A glycine, the one residue without a side chain, lies within a helix at the site where a 64-residue minibinder meets lysozyme from Qipengyuania oceanensis.

The target reads: MPSAAMASAQFQDPTQVRVPASQILVSDQMKMALIEEEGMHHTVYADPVGYLTVGVGHLVIPKDNLKVGDRISQGRMALLLEQDLRIAEDAVVQLVGDLPLYQHEFDALVDLVFNVGAGNLSPEESPKLNRAIEVGDYEAIAEELAYHNAAGQKLKGLEYRSDRREKIFMEASYDNPRSQSEVTRT

The starting binder reads: MDYEILMIFIIFLELYRESKGDDDPEYLYKIFTKAMRKYDPNATDEEIQEDFDELMEALEEMER

Computed backbone of the complex, before any changes:
Amino acid sequence: MPSAAMASAQFQDPTQVRVPASQILVSDQMKMALIEEEGMHHTVYADPVGYLTVGVGHLVIPKDNLKVGDRISQGRMALLLEQDLRIAEDAVVQLVGDLPLYQHEFDALVDLVFNVGAGNLSPEESPKLNRAIEVGDYEAIAEELAYHNAAGQKLKGLEYRSDRREKIFMEASYDNPRSQSEVTRT
Amino acid sequence: MDYEILMIFIIFLELYRESKGDDDPEYLYKIFTKAMRKYDPNATDEEIQEDFDELMEALEEMER
């Protein structure tokens, strides 16, 4: 039997065909988009609701042994993000089961998990999203990605991120809608 | 903040975990050097070694 790496590289490419979500890892393009959305913070801070945060949107947990004002190295920031990406990938697989996805559809769902947390994506918290997934309705899934902000209410910053997520899902376009990007740099 | 260096570290960490049970330091350093040179084609061996050592130290701390 070919190795798992050989089979993935040679047999099914999620940028070309939909494959089971369990065979997909977050893309480099999506990692960059996540870093843009979350920022990079070397010093632990408390967010507006009091959650301790550091690195690239990393929610501090007790085993991190970090408190407000502590600093982390670039190496630790990378380790925390890599671990959080693994957790988010697993959460997407738990959310969609065997639903086949393109790479960009998987990436958009990773962003959703990162942004709102897996606990907010249960059938009880997100019944429309879960039903769209169950029946395999990709347009309905995309609609829920754009609408599914905190408590169903759009906030200014969340609106831009939700719109970006929907474009990633529908169009495979990772462009930052806020960016003063290459279009504005002449 | 240097997004490209962070990306290099993350890509390396993913390759490290995919190698599962194969953590030959020479192989890892070769992979890391390739990634670093893509970011900075003029990176010196000393700079590459410093960044590699920082990342390996962070990885060892996580495994404790």
């Amino acid at each position: 039997m070919p190795s798992a790496a050989m089979a993935s590289a040679q047999f099914q490419d999620p940028t070309q065909v939909r494959v089971p979500a369990s065979q997909i890892l977050v893309s480099d393009q999506m990692k960059m988009a996540l870093i843009e959305e979350e920022g990079m913070h070397h010093t632990v801070y408390a967010d507006p609701v009091g959650y301790l945060t550091v690195g690239v949107g990393h929610l501090v947990i007790p085993k991190d042994n970090l408190k407000v004002g502590d600093r982390i190295s670039q190496g630790r920031m990378a380790l925390l993000l890599e671990q959080d990406l693994r957790i988010a990938e697993d959460a997407v697989v738990q959310l969609v089961g065997d639903l086949p996805l393109y790479q960009h559809e998987f990436d958009a769902l990773v962003d959703l998990v990162f942004n709102v947390g897996a606990g907010n994506l249960s059938p009880e918290e997100s019944p429309k999203l879960n039903r769209a997934i169950e029946v395999g309705d990709y347009e309905a899934i995309a609609e829920e990605l754009a609408y599914h902000n905190a408590a169903g209410q759009k906030l200014k910053g969340l609106e831009y991120r939700s719109d970006r997520r929907e474009k990633i899902f529908m169009e495979a376009s990772y462009d930052n809608p806020r960016s003063q990007s290459e279009v504005t740099r002449t | 903040m240097d997004y490209e260096i962070l990306m290099i570290f993350i890509i390396f960490l993913e390759l490290y975990r995919e190698s599962k049970g194969d953590d030959d330091p020479e192989y890892l350093y070769k992979i890391f050097t390739k990634a670093m040179r893509k970011y900075d084609p003029n990176a010196t061996d000393e700079e590459i070694q410093e960044d590699f050592d920082e990342l390996m130290e962070a990885l060892e701390e996580m495994e404790r």

That glycine, target G75, faces the binder's first and third helices. The first also covers the target's nonpolar I35, M40, A78 and L79, and reaches its charged D28, K31 and E82. All structures here are computed, and binding outcomes are estimated from them rather than measured. Each variant is built on the incumbent, the best design so far, and compared with it.

What happens with F9M and A58D, given that binder F9 rests on target Q74, G75 and A78, and binder A58 on G75? The variant is predicted to bind more tightly and becomes the incumbent. M9 keeps the same neighbours, while D58 hydrogen-bonds to target S73 and the backbone of R76. Those bonds plausibly help, though neither substitution is tested alone.

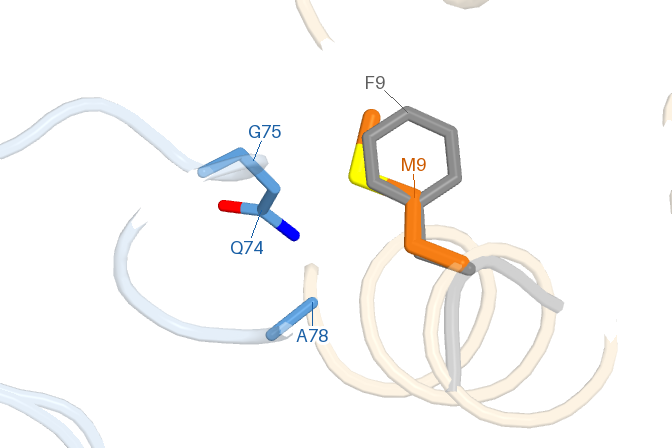
F9M is shown by target Q74, G75 and A78, with the old side chain gray, the new orange and the target blue. Here and below, any dashes link polar atoms that lie close in one sampled model; the discussion ignores those that don't recur across predictions.

How about I5H with E14D, where binder I5 touches target Q74 and binder E14 forms a salt bridge with target K31, near D28? Predicted binding is weaker. H5 only grazes Q74, and D14 keeps the bridge but lies near both D28 and E82 of the target. Lost packing and added repulsion could each contribute.

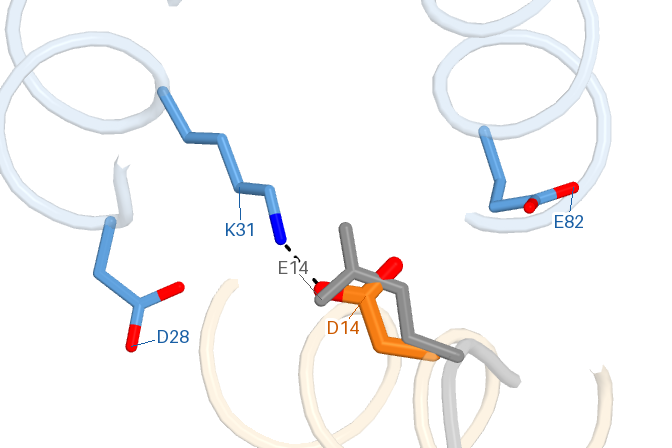
E14D is shown with target D28, K31 and E82.

What do I11N and T33A do, when binder I11 leans on target D28 and binder T33 has no stable target contact? This variant is predicted to bind more tightly, so both are kept. N11 hydrogen-bonds to target D28 and K31, while A33 stays off the interface. An amide probably suits those charges better than a hydrocarbon, although T33A may also matter.

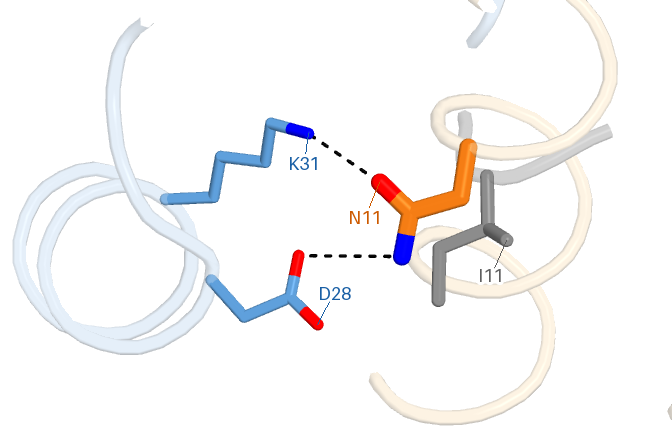
I11N is shown with target D28 and K31.

Binder M7 lies against target D28, K31, M32 and I35, and binder M9 against Q74 and A78, so what follows from M7H and M9K? The pair is expected to weaken binding. H7 loses I35, and K9 hydrogen-bonds to Q74 but leaves A78. The new bond apparently cannot repay the lost nonpolar packing.

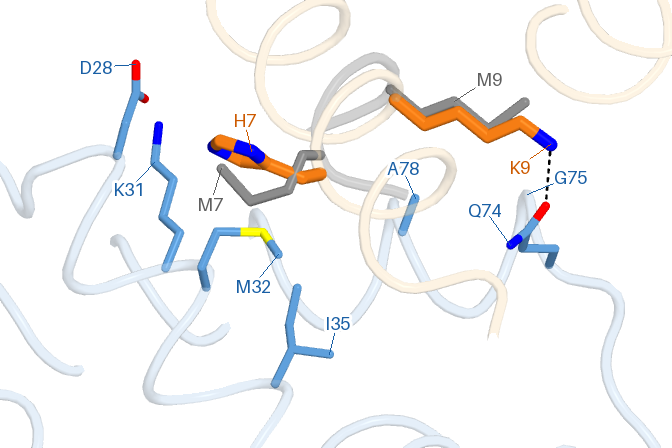
M7H and M9K are shown with target residues including I35, Q74 and A78.

What of M1S and D2N, at two binder residues that only brush target M40? Predicted binding is about the same, and the incumbent stays. S1 has no lasting contact, while N2 meets M40 and makes a backbone hydrogen bond to target Q74. Contacts at a potentially mobile chain end may be worth little.

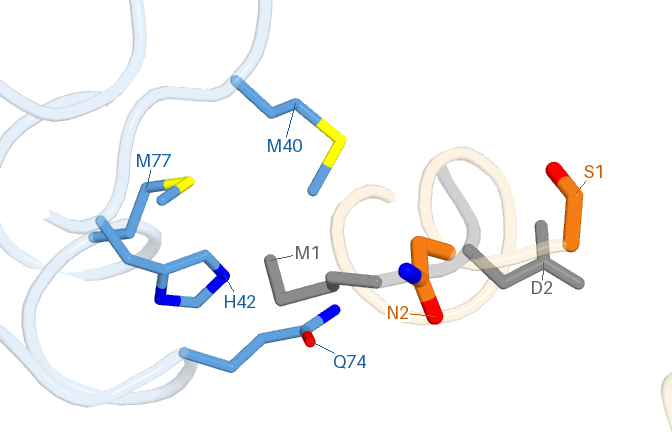
M1S and D2N are shown with target M40, H42, Q74 and M77.

How do L13M and E18Y fare, with binder L13 seated on target A78, L79 and E82, and binder E18 skimming target L25? The variant is predicted to bind more weakly. M13 loses E82, and Y18 finds no steady partner. Binder M9 and L59 also lose target A78 and L79 respectively, suggesting a wider disturbance of the fit.

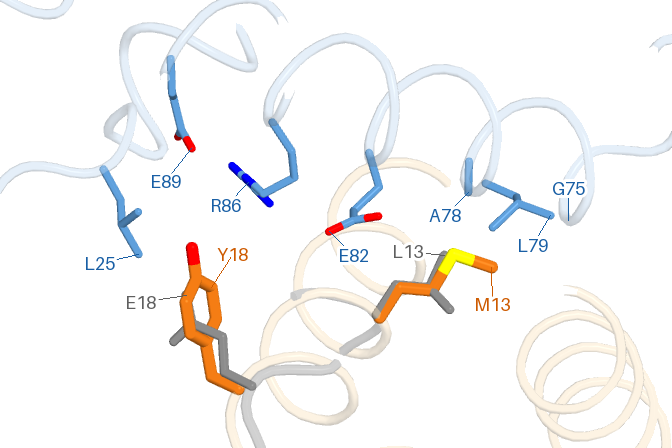
L13M and E18Y are shown with target residues including L25, A78, L79 and E82.

Binder D58 bonds to target S73 and touches G75, while binder L59 touches target L79, so what comes of D58T and L59E? Modelled binding hardly changes, and neither is kept. T58 rests on target R76 and L79, and E59 retains L79. Binder E54 now bonds to S73, perhaps standing in for the aspartate.

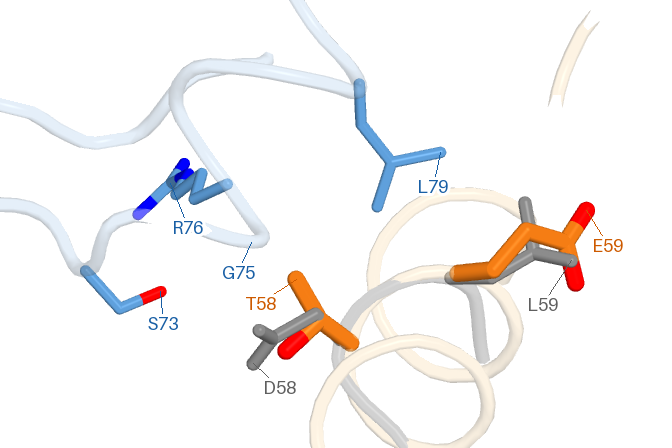
D58T and L59E are shown with target S73, G75, R76 and L79.

What if that same S73 partner undergoes D58E, alongside L55Y at a binder leucine lying on target G75? Binding is predicted to be far weaker. Y55 still meets G75, but E58 touches target R76 without bonding to S73, and binder I10 and L59 lose target E82 and L79 respectively. Larger side chains may keep the third helix from settling near the glycine.

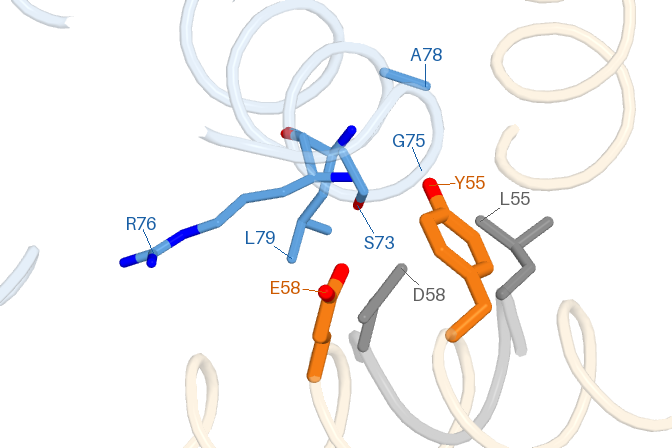
L55Y and D58E are shown with target S73, G75, R76, A78 and L79.

What does E26A do in the binder's second helix, where E26 has no regular target partner? It leaves predicted binding essentially unchanged and is not retained. A26 has no partner either, consistent with a position outside the interface.

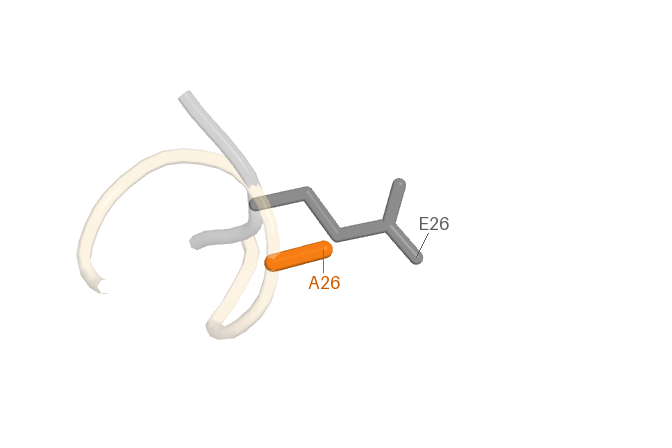
E26A is shown with no target residue close enough to draw.

And I5L with M36H, where binder I5 contacts target Q74 and binder M36 has no stable target contact? Expected binding is level with the incumbent, which stays. L5 keeps Q74 and H36 remains unengaged. Binder M9 gains target G75 while binder Y3 loses target M40, changes that may offset each other.

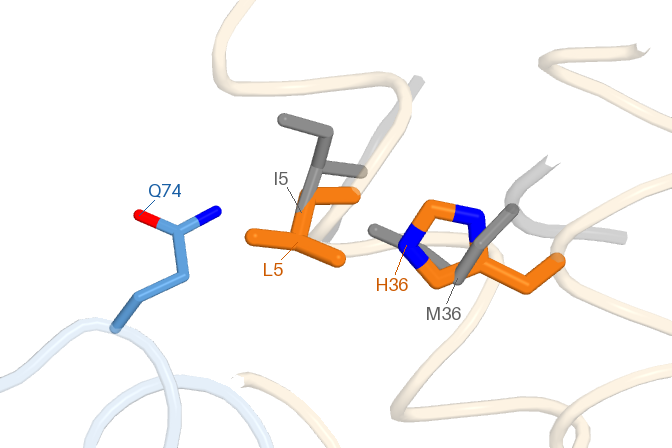
I5L and M36H are shown with target Q74.

What does M1S do alone, replacing the binder methionine that grazes target M40? Predicted binding stays much the same, and so the incumbent remains. S1 makes no lasting contact, suggesting that the original touch contributes little.

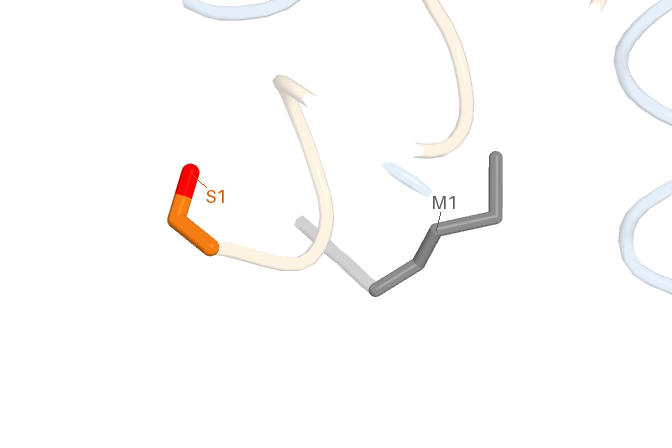
M1S is shown with the old binder laid onto the new pose and no target residue near enough to draw.

Where do D22N and L55F lead, with binder D22 in a loop off the interface and binder L55 on target G75? The variant is predicted to bind more weakly. F55 keeps G75, and binder K38 and Y39 gain polar contacts with target D28. However, binder N11 loses its bond to target K31, and binder L59 leaves target L79. As with tyrosine, a ring at 55 may shift the helix, though neither ring is tested alone.

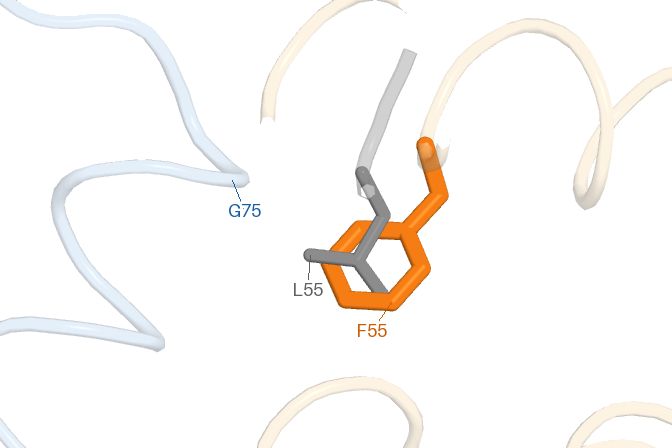
L55F is shown with target G75.

What about M1T and L13R, when binder M1 brushes target M40 and binder L13 covers target A78, L79 and E82? This variant is predicted to bind far more weakly, and its placement is too uncertain to read contacts from. Since serine is tolerated at position 1, suspicion falls on putting a long, charged arginine against largely nonpolar surface, but that remains an inference.

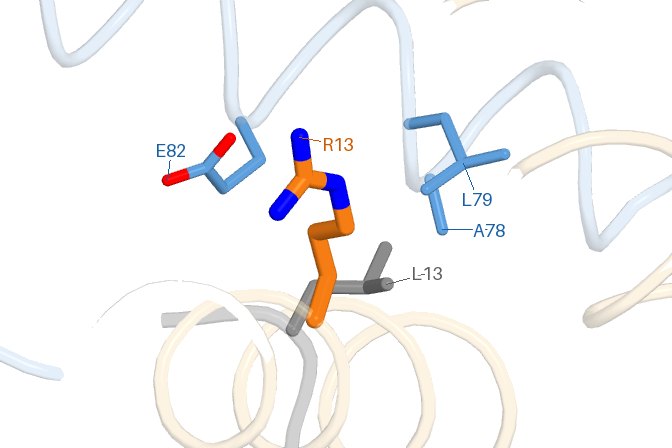
L13R is shown with target A78, L79 and E82.

How does Y3P fare, where binder Y3 rests on target M40? It is predicted to bind more tightly and becomes the incumbent. P3 touches both M32 and M40 of the target, although binder I5 loses target Q74. Proline is often comfortable at the start of a helix, and its compact ring probably fits these methionines well.

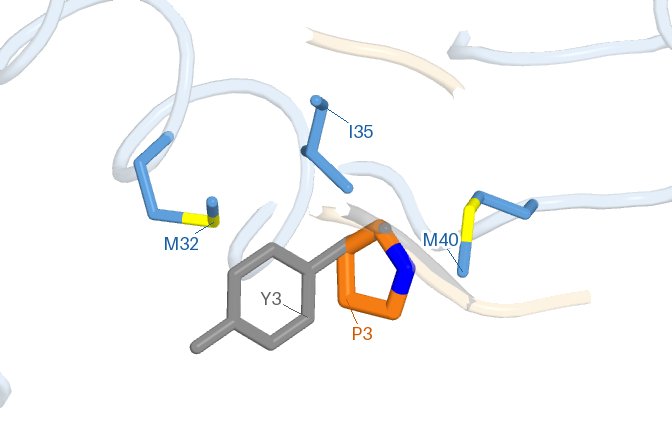
Y3P is shown with target M32, I35 and M40.

What results from I10L and E50K, with binder I10 among target K31, A78, L81 and E82, and binder E50 lacking a steady target contact? Computed binding is about equal, and neither is adopted. L10 loses K31 but keeps the rest, while K50 stays unengaged. A similar aliphatic side chain seems sufficient at position 10.

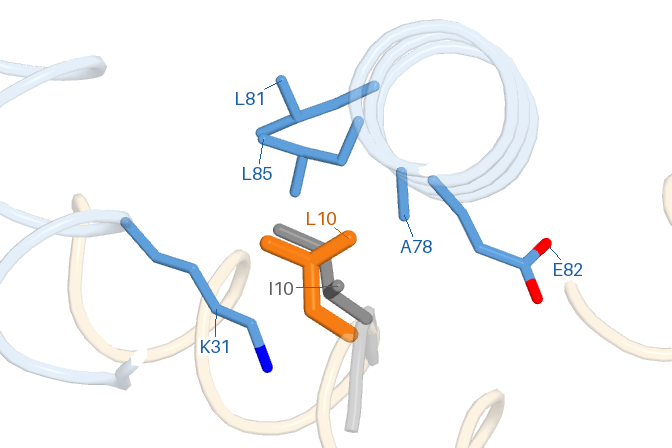
I10L is shown with target K31, A78, L81, E82 and L85.

The best design overall carries Y3P, F9M, I11N, T33A and A58D. Its interface is modelled with confidence, and it is predicted to bind far more tightly than the start.

Its sequence is: MDPEILMIMINFLELYRESKGDDDPEYLYKIFAKAMRKYDPNATDEEIQEDFDELMEDLEEMER

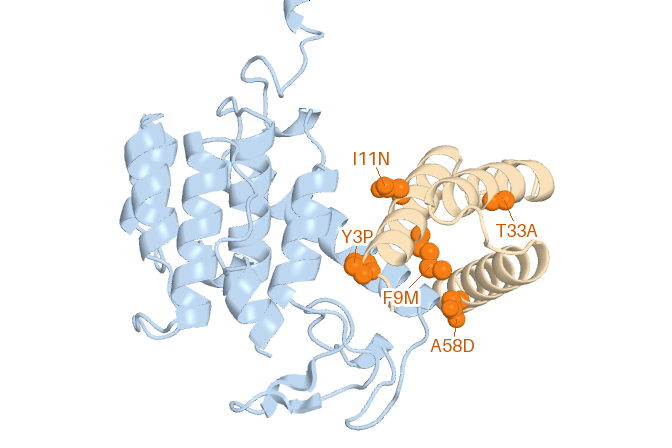
The final complex is shown with the target pale blue, the binder pale orange and the substituted side chains as orange spheres.

What, then, does this target want? The predictions favor a nonpolar face on the binder's first helix: proline at 3 against target M32 and M40, followed by binder L6, M7, M9, I10 and L13 over the patch around target I35, A78 and L79. Beside it they favor matched polar groups, with binder N11 bonding to target D28 and K31, and binder E14 and R17 pairing with target K31 and E82 respectively. Binder L6 and R17 are never varied, so their roles rest on contacts alone. On the third helix, the predictions favor leucine at 55 over target G75, contact with target L79, and a hydrogen-bond partner for target S73, such as binder D58.

They disfavor variants with polar or charged residues at binder positions 7 and 9, a replacement for L13, an aromatic ring at 55, or a shortened acid at 14. Each warning comes from paired substitutions, so the blame on any single position is tentative.